The target is 4-hydroxybenzoyl-CoA thioesterase from Pseudomonadota.

Target sequence: MHFRMPQKVTFKYCDPAGMVFYPRYFEMINDAIEAMFDAVLGWPFEEIHKDRSVPTAAIEVRFDAPSRHGDLLHLDLTLMRIGRTSMALQSQAACAAETRFRAEQTLVCVGPDGRPEPWPDPVRDKVTKLLEGRP

Starting antibody Fv, with heavy (HC) and light (LC) chains each numbered sequentially: VH: QITLKESGPTLVKPTQTLTLTCTVSGFSLTDYSVHWIRQPPGKALEWLGVIRYNGIKYYNAAFMSRLTITKDNSKNQVVLTMNNMDPVDTATYYCARSYGVATPLAYWGQGTLVTVSS VL: DIQMTQSPSSLSASVGDRVTITCKASQDILIFLAWYQQKPGKAPKLLIYDADDRFTGVPDRFSGSGYGTDFTFTISSLQPEDIATYFCQQYLSIPYTFGQGTKLEIK

The predicted pose of the binder on its target:
């Protein structure tokens, strides 16, 4: 894994039974990706959004087990591939040793017109370095 | 070195069940997805289905009633099972690896020709 | 299902010629299009992905372009070893679908 984000399950993520309502996991995934872009890639979303965006073109999630109010999750992000304008990644949430969800998604770097644009060279270089040795 | 290799029978009689095994090397089935694709002689490639790294499966609706894809992560094996074979199912069968959702098929096995005839 | 229509179905050209093959999707597939080369008796080989991105180890004479529904594959200067059938493929929506192929021959 290339980035880990701790996430406590606070009240706002839960349904009346104290369990995470599944759309809230998508908020957690997005927050982790934003944090990774800032901390690992050196390209925070507030800089991206001046003239570009990084929408998710496709995402698939498997929900392995429920999470409850008070759980301490770790969201692990793993970069899988970088193309000229696309990036594939996997995310996993676990509480201690128990997997809660496993997701994969592809991001596309797009300009103001919604058309694909290349990743900046510094971002590409960092991702390429992280992918060294991955089969 | 990343490799995929299809194995199984090359001749099957009509109505029999085909079982093909894709054995992978150089990567883990817990990290990558494997697809099955076939090509009838002289015809276009047909996507059959995928088993994702996390165990989710998708099948082409045209084959869904008779198609099963399973895997054993510890054995590095992905298994295609297709029931009720017919002569029109004669094709070369391939397994291939992708990196994730909305990613291309970057690595292919050599393929195995399966002939369905009496 | 998304239909992929290739043109032409066969093509004959001389060494050194510029070759162009087109692929049209029945629905918007954004960038999610690949081009494969297939020689007789061999598995497909990925050449271009994401419409215009050359896969590792693919010679510079191979290129792709397009976005949305209309895509083009180009060989800038045809070589004898480029005799093959070429396929486009969309990978945005399940089922993934392939063009019918373009058989390329040398005059």
């Amino acid at each position: 894994m290339h980035f880990r984000m701790p996430q406590k399950v606070t009240f706002k993520y839960c349904d009346p039974a104290g369990m995470v309502f599944y759309p809230r996991y998508f908020e957690m995934i997005n927050d982790a990706i934003e944090a990774m872009f800032d901390a690992v890639l050196g390209w925070p979303f507030e800089e991206i959004h001046k003239d570009r965006s990084v929408p998710t073109a496709a995402i698939e999630v498997r929900f392995d087990a429920p999470s409850r109010h008070g759980d301490l999750l770790h969201l692990d992000l793993t970069l899988m591939r970088i193309g000229r304008t696309s990036m594939a990644l996997q995310s996993q949430a676990a509480c201690a040793a128990e997997t809660r969800f496993r997701a994969e998604q592809t991001l596309v770097c797009v300009g103001p017109d919604g058309r694909p644009e290349p990743w900046p060279d510094p971002v590409r270089d960092k991702v390429t370095k992280l992918l060294e040795g991955r089969p | 070195q990343i490799t995929l290799k299809e194995s199984g029978p090359t001749l099957v009689k009509p109505t029999q069940t085909l079982t093909l095994t894709c054995t992978v090397s150089g990567f883990s089935l817990t990290d990558y997805s494997v697809h099955w694709i076939r090509q009838p002689p002289g015809k276009a490639l047909e996507w059959l289905g995928v088993i994702r790294y996390n165990g989710i499966k998708y099948y082409n609706a045209a084959f869904m009633s008779r198609l099963t894809i399973t895997k054993d992560n510890s054995k590095n094996q992905v298994v295609l099972t297709m029931n009720n074979m017919d002569p029109v199912d004669t094709a070369t069968y391939y397994c291939a690896r992708s990196y994730g959702v909305a990613t291309p098929l970057a690595y292919w096995g050599q393929g195995t020709l399966v002939t369905v005839s009496s | 299902d998304i239909q992929m229509t290739q043109s032409p179905s066969s093509l004959s050209a001389s060494v050194g010629d510029r070759v162009t093959i087109t692929c049209k999707a029945s629905q918007d597939i954004l960038i999610f299009l690949a081009w494969y080369q297939q020689k007789p008796g061999k598995a497909p080989k990925l050449l271009i992905y994401d419409a215009d991105d050359r896969f590792t180890g693919v010679p510079d004479r191979f290129s792709g372009s397009g976005y949305g529904t209309d895509f083009t594959f180009t060989i800038s200067s045809l070589q004898p070893e480029d005799i093959a059938t070429y396929f486009c493929q969309q990978y945005l929506s399940i089922p993934y679908t392939f063009g019918q192929g373009t058989k390329l021959e040398i005059k």

All structures and mutation effects described here come from computational predictions rather than measurements.

## Mutant 1

HC G26, in CDR-H1, grazes target P135. What does G to V at position 26 do?

Result: Computed binding goes up, and this mutant becomes the reference. Valine also only grazes P135, so the contacts do not explain the gain.

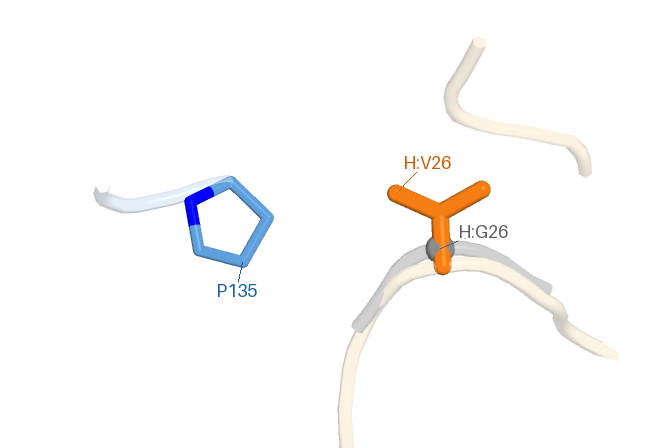
HC G to V at position 26 beside target P135, with the old residue gray, the new one orange and the target blue. Only one of the repeated predictions is pictured each time, with dashes for its possible hydrogen bonds; some don't hold up in repeat predictions, and the text doesn't count them.

## Mutant 2

HC Y32 contacts target M80, R134 and P135, HC Y99 lies against target R81, and LC D52 pairs with target R84. What follows from HC Y to R at position 32, HC Y to L at position 99 and LC D to P at position 52?

Result: The modelled interface deteriorates sharply, and the antibody has no reliable placement. Lost aromatic packing and a lost salt bridge may both contribute.

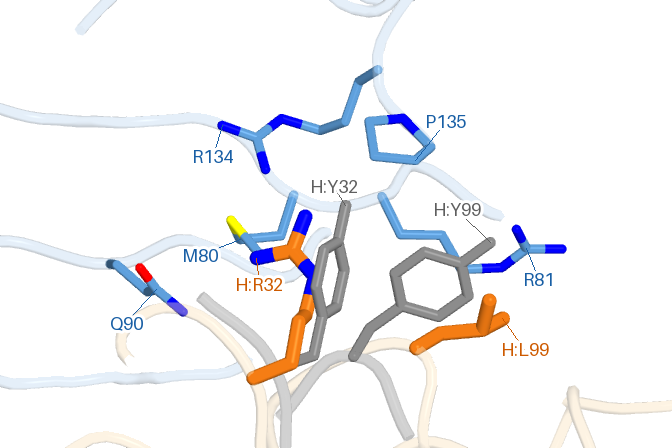
HC R32 and L99 replacing tyrosines, overlaid on the reference pose near target M80, R81 and P135.

## Mutant 3

HC Y32 rests on target M80 and P135, HC A102 skims target A58 and T106, and LC Y49 meets target R81 and G83. What about HC Y to E at position 32, HC A to W at position 102 and LC Y to R at position 49?

Result: Computed binding goes far down, leaving the pose uncertain. Crowding by tryptophan or repulsion from target R81 is plausible, but the three effects cannot be separated.

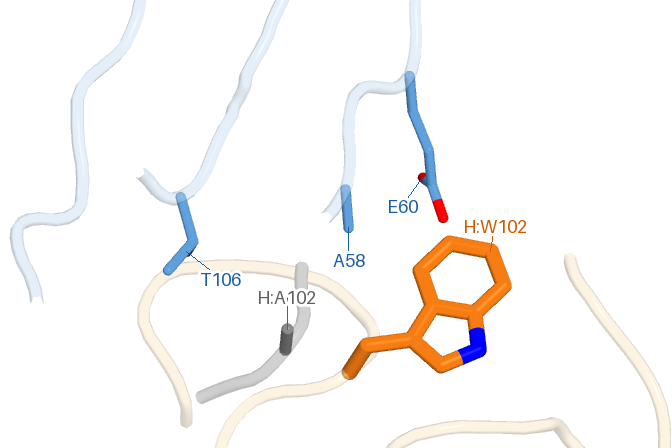
HC A to W at position 102, overlaid on the reference pose near target A58, E60 and T106.

## Mutant 4

HC G100, in CDR-H3, lightly touches target E104. How does G to R at position 100 fare?

Result: The modelled interaction gets much weaker, and no dependable pose emerges. Despite the nearby acid, the loop probably needs glycine's small size or backbone freedom.

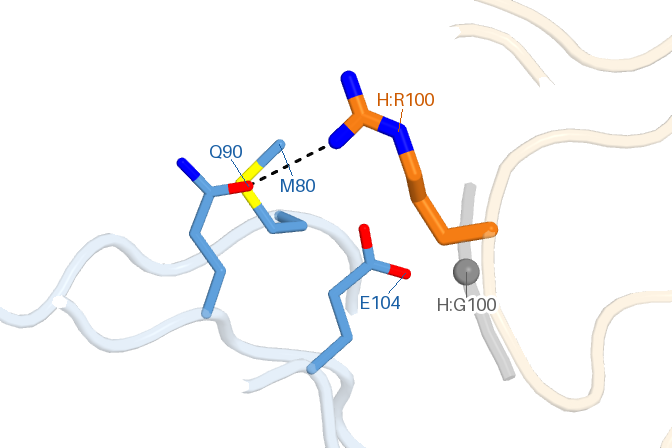
HC G to R at position 100, with target M80, Q90 and E104.

## Mutant 5

HC Y53, in CDR-H2, covers target Q90, R102 and E104 and hydrogen-bonds to the A103 backbone. What comes of Y to F at position 53?

Result: The modelled interface improves, making this the reference. The ring keeps its neighbours and now packs against A103. The hydroxyl's bond may not have repaid the cost of shedding water.

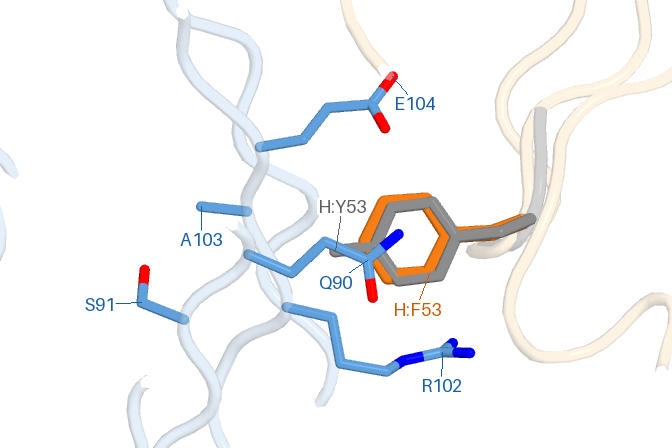
HC Y to F at position 53, with target Q90, R102, A103 and E104.

## Mutant 6

LC F55, in CDR-L2, leans on target R81. What is the effect of F to E at position 55?

Result: Computed binding holds about level, and the reference stays. Glutamate forms a salt bridge with R81, while LC Y49 trades its hydrogen bond to that arginine for packing. These changes may cancel.

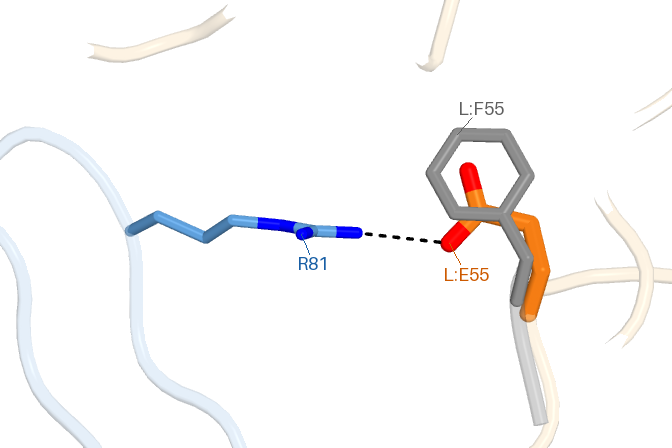
LC F to E at position 55, with target R81.

## Mutant 7

HC F53 covers the target strand around A103, HC R97 bonds to the backbone of target P135, and LC T56 brushes target R81. What happens with HC F to Y at position 53, HC R to K at position 97 and LC T to V at position 56?

Result: The modelled interaction is about as strong, and nothing is carried forward. Tyrosine regains its A103 bond, lysine keeps the P135 bond, and valine makes no lasting contact. Phenylalanine's earlier advantage does not show in this combination.

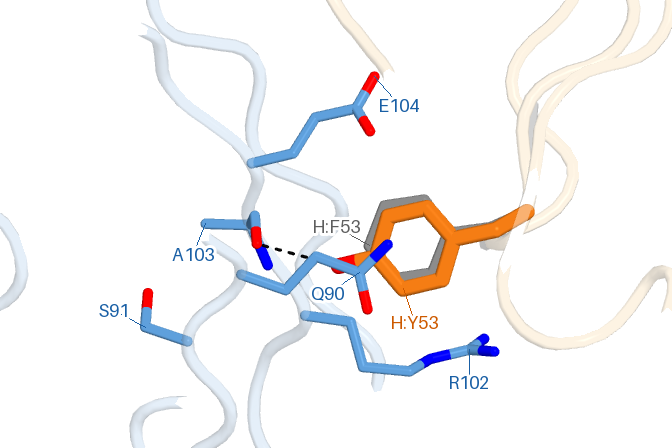
HC F to Y at position 53, with target Q90, R102, A103 and E104.

## Mutant 8

HC R52, in CDR-H2, forms salt bridges with target E60 and E104. What does R to G at position 52 do?

Result: Computed binding hardly changes, so the reference stands. Both bridges vanish, while HC A102 gains packing against target T106. The charge pairs may contribute little once their lost hydration is counted.

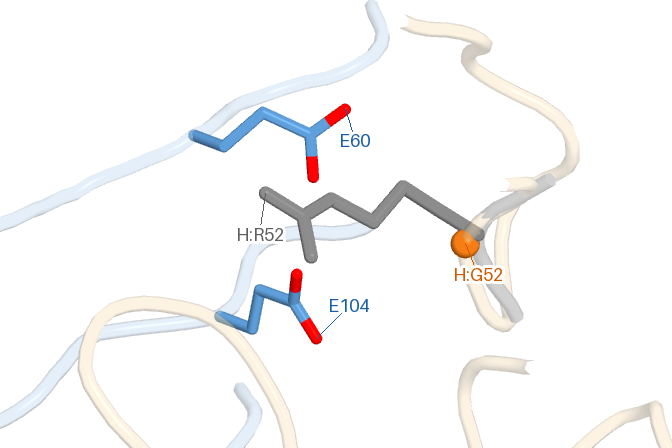
HC R to G at position 52, with target E60 and E104.

## Mutant 9

HC F27 rests on target P135, HC R52 pairs with target E60 and E104, and HC F53 covers target Q90 and R102 through E104. How do F to R at position 27, R to K at position 52 and F to V at position 53 fare together?

Result: The modelled interface deteriorates greatly. Lysine keeps both salt bridges, but the other new residues scarcely reach the target, and HC I2, D31 and Y32 lose contacts. Removing the rings is the likelier cause, though neither removal is isolated.

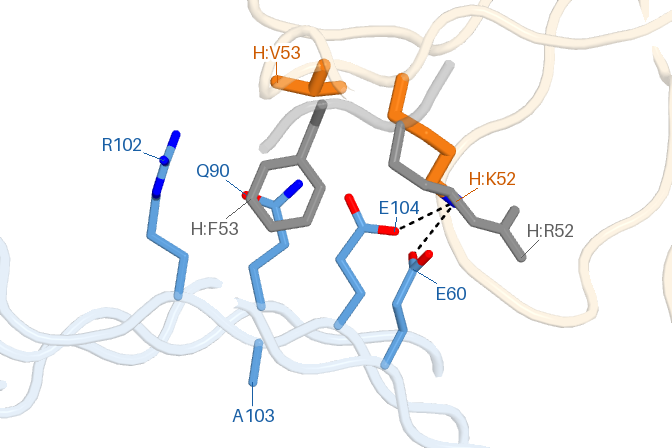
HC F to V at position 53 and R to K at position 52, with target E60, Q90 and E104.

## Mutant 10

HC V101, in CDR-H3, sits among target A58, E60, E104 and Q105, its backbone bonded to T106. What follows from V to F at position 101?

Result: Computed binding goes down steeply, with no trustworthy pose. The ring is probably too large for this spot against the target's strands.

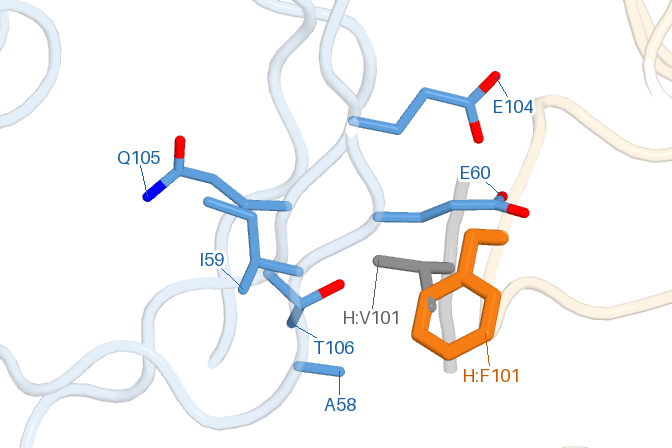
HC V to F at position 101, with target A58, E60, E104 and T106.

## Mutant 11

HC G100 grazes target E104, LC Y49 contacts target R81 and G83, and LC D53 meets target G83 and R84. What about HC G to Y at position 100, LC Y to W at position 49 and LC D to N at position 53?

Result: The modelled interaction gets far weaker. The new tyrosine reaches target R81, A88 and E104, and both LC residues stay in contact, but HC I2 and F27 leave target P135. Bulk at position 100 may displace the HC, consistent with mutant 4.

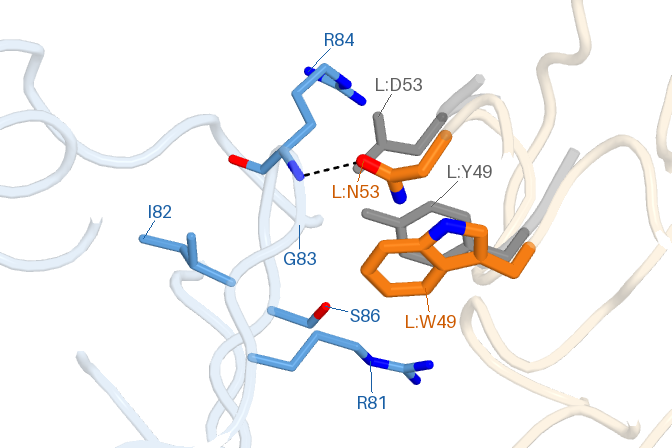
LC Y to W at position 49 and D to N at position 53, with target R81, G83 and R84.

## Mutant 12

HC Y99, in CDR-H3, lies against target R81 and A88. What comes of Y to I at position 99?

Result: Computed binding goes down by a wide margin. Isoleucine contacts target M80 and R81, while HC I2 and F27 lose target P135. Its branched shape may shift how the HC sits.

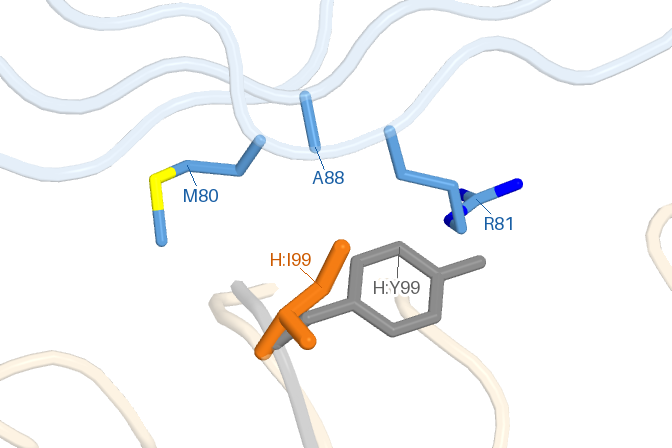
HC Y to I at position 99, with target M80, R81 and A88.

## Mutant 13

HC Y32 touches target M80 and P135, HC R52 bridges target E60 and E104, and LC D53 bonds to the backbone of target R84. What happens with HC Y to M at position 32, HC R to H at position 52 and LC D to A at position 53?

Result: The modelled interface deteriorates severely. Histidine bonds to both glutamates, but methionine disengages and alanine loses the backbone bond. Since position 52 tolerates glycine, suspicion falls mainly on the other two mutations.

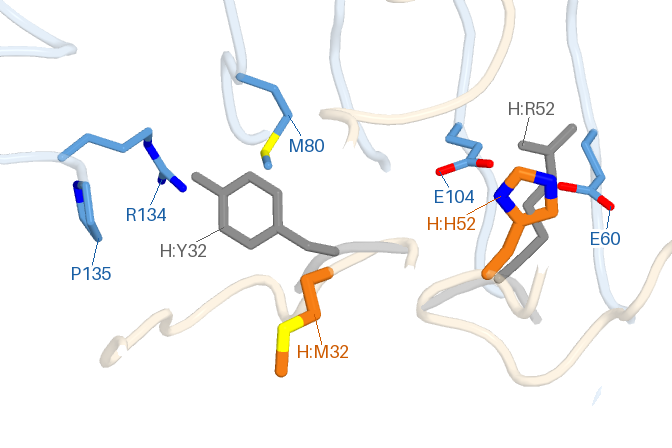
HC R to H at position 52 and Y to M at position 32, with target E60, M80, E104 and P135.

## Mutant 14

HC N54, in CDR-H2, packs against and hydrogen-bonds to target R62 and R102. How does N to D at position 54 fare?

Result: The modelled interaction gets weaker. Aspartate still touches R102 but loses R62 and the bond to the R102 backbone. The amide's ability to donate a hydrogen bond seems to matter more than a complementary charge.

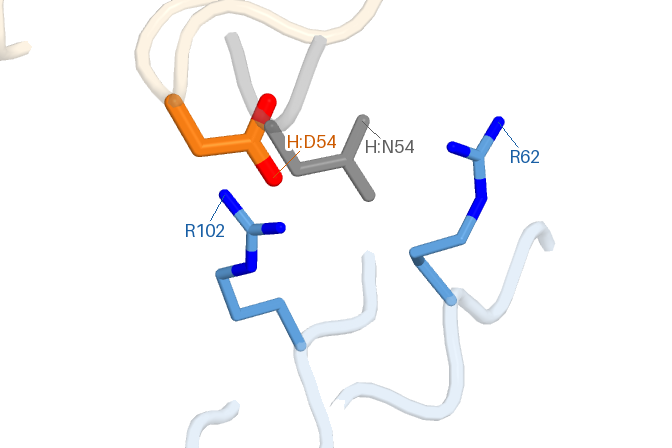
HC N to D at position 54, with target R62 and R102.

## Mutant 15

The HC D31 backbone bonds to target Q90, HC Y58 contacts target E60, and HC Y99 meets target R81 and A88. What do D to E at position 31, Y to H at position 58 and Y to A at position 99 do?

Result: Computed binding goes up, and all three enter the reference. Glutamate adds a salt bridge to target R134, histidine retains the E60 contacts, and alanine still touches R81. Glutamate's longer reach may help, but no mutation can be credited alone.

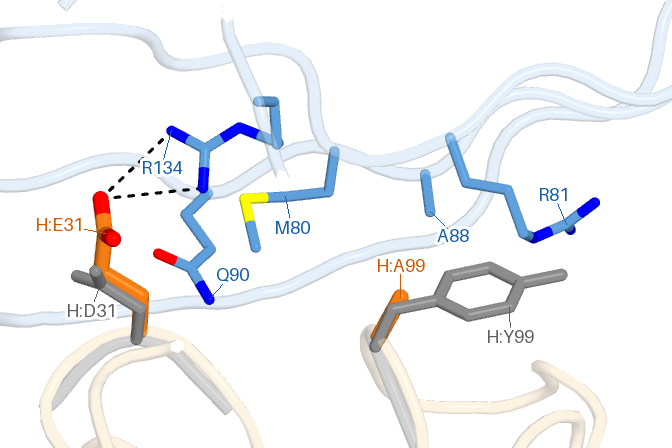
HC Y to A at position 99 and D to E at position 31, with target R81, Q90 and R134.

## Mutant 16

HC F53 covers target Q90 and R102 through E104, LC Y49 rests on target R81 and G83, and LC L92 skims target A57. What about HC F to G at position 53, LC Y to F at position 49 and LC L to D at position 92?

Result: The modelled interaction becomes much weaker. LC F49 preserves the packing, but LC D92 holds no contact, HC G53 hardly reaches the target, and HC V101 changes partners. Losing the HC ring is a likely contributor, as in mutant 9.

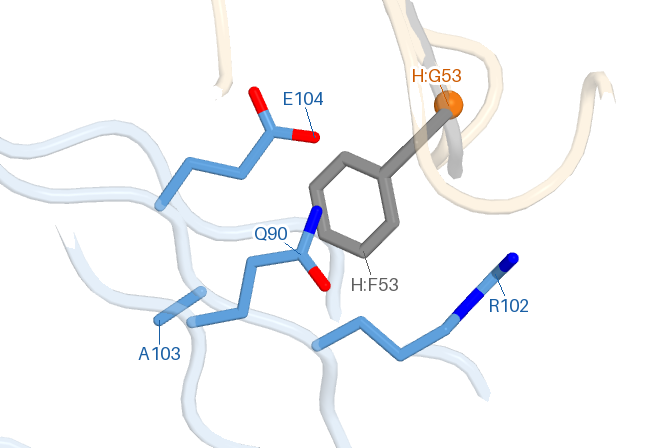
HC F to G at position 53, with target Q90, R102, A103 and E104.

## Mutant 17

HC V26 brushes target P135. What is the effect of V to G at position 26?

Result: The modelled interface is essentially unchanged, and the reference keeps valine. Glycine brushes P135 too, so valine's earlier benefit may depend on the surrounding sequence.

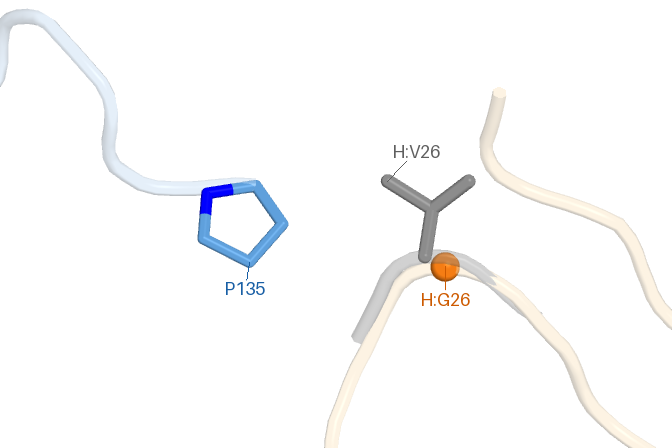
HC V to G at position 26, with target P135.

## What does this target want from a binder?

The best design is mutant 15, with computed binding far above the start. It carries HC V26, E31, F53, H58 and A99, and an unchanged LC.

Final sequence: VH: QITLKESGPTLVKPTQTLTLTCTVSVFSLTEYSVHWIRQPPGKALEWLGVIRFNGIKHYNAAFMSRLTITKDNSKNQVVLTMNNMDPVDTATYYCARSAGVATPLAYWGQGTLVTVSS VL: DIQMTQSPSSLSASVGDRVTITCKASQDILIFLAWYQQKPGKAPKLLIYDADDRFTGVPDRFSGSGYGTDFTFTISSLQPEDIATYFCQQYLSIPYTFGQGTKLEIK

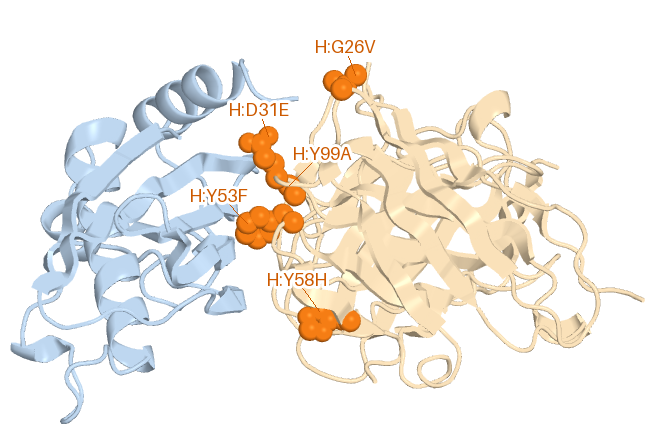
The final complex, with the target pale blue, the binder pale orange and side chains that differ from the start as orange spheres.

Against the target's strands, the predictions favor an aromatic ring at HC 53, preferably phenylalanine, an amide at HC 54, and compact residues at HC G100 and V101. Near target R134 and P135, they favor keeping the rings of HC F27 and Y32, with HC E31 supplying a salt bridge, although this evidence comes from combined mutations. In the final model, LC Y49 and the acidic LC D50, D52 and D53 engage the target stretch bearing R81 and R84.

The predictions disfavor bulk at HC 100 or 101, aspartate at HC 54, and isoleucine at HC 99, where both tyrosine and alanine are accommodated. Charge pairing alone is a poor guide: removing the salt bridges of HC R52, or adding one at LC 55, leaves computed binding about the same.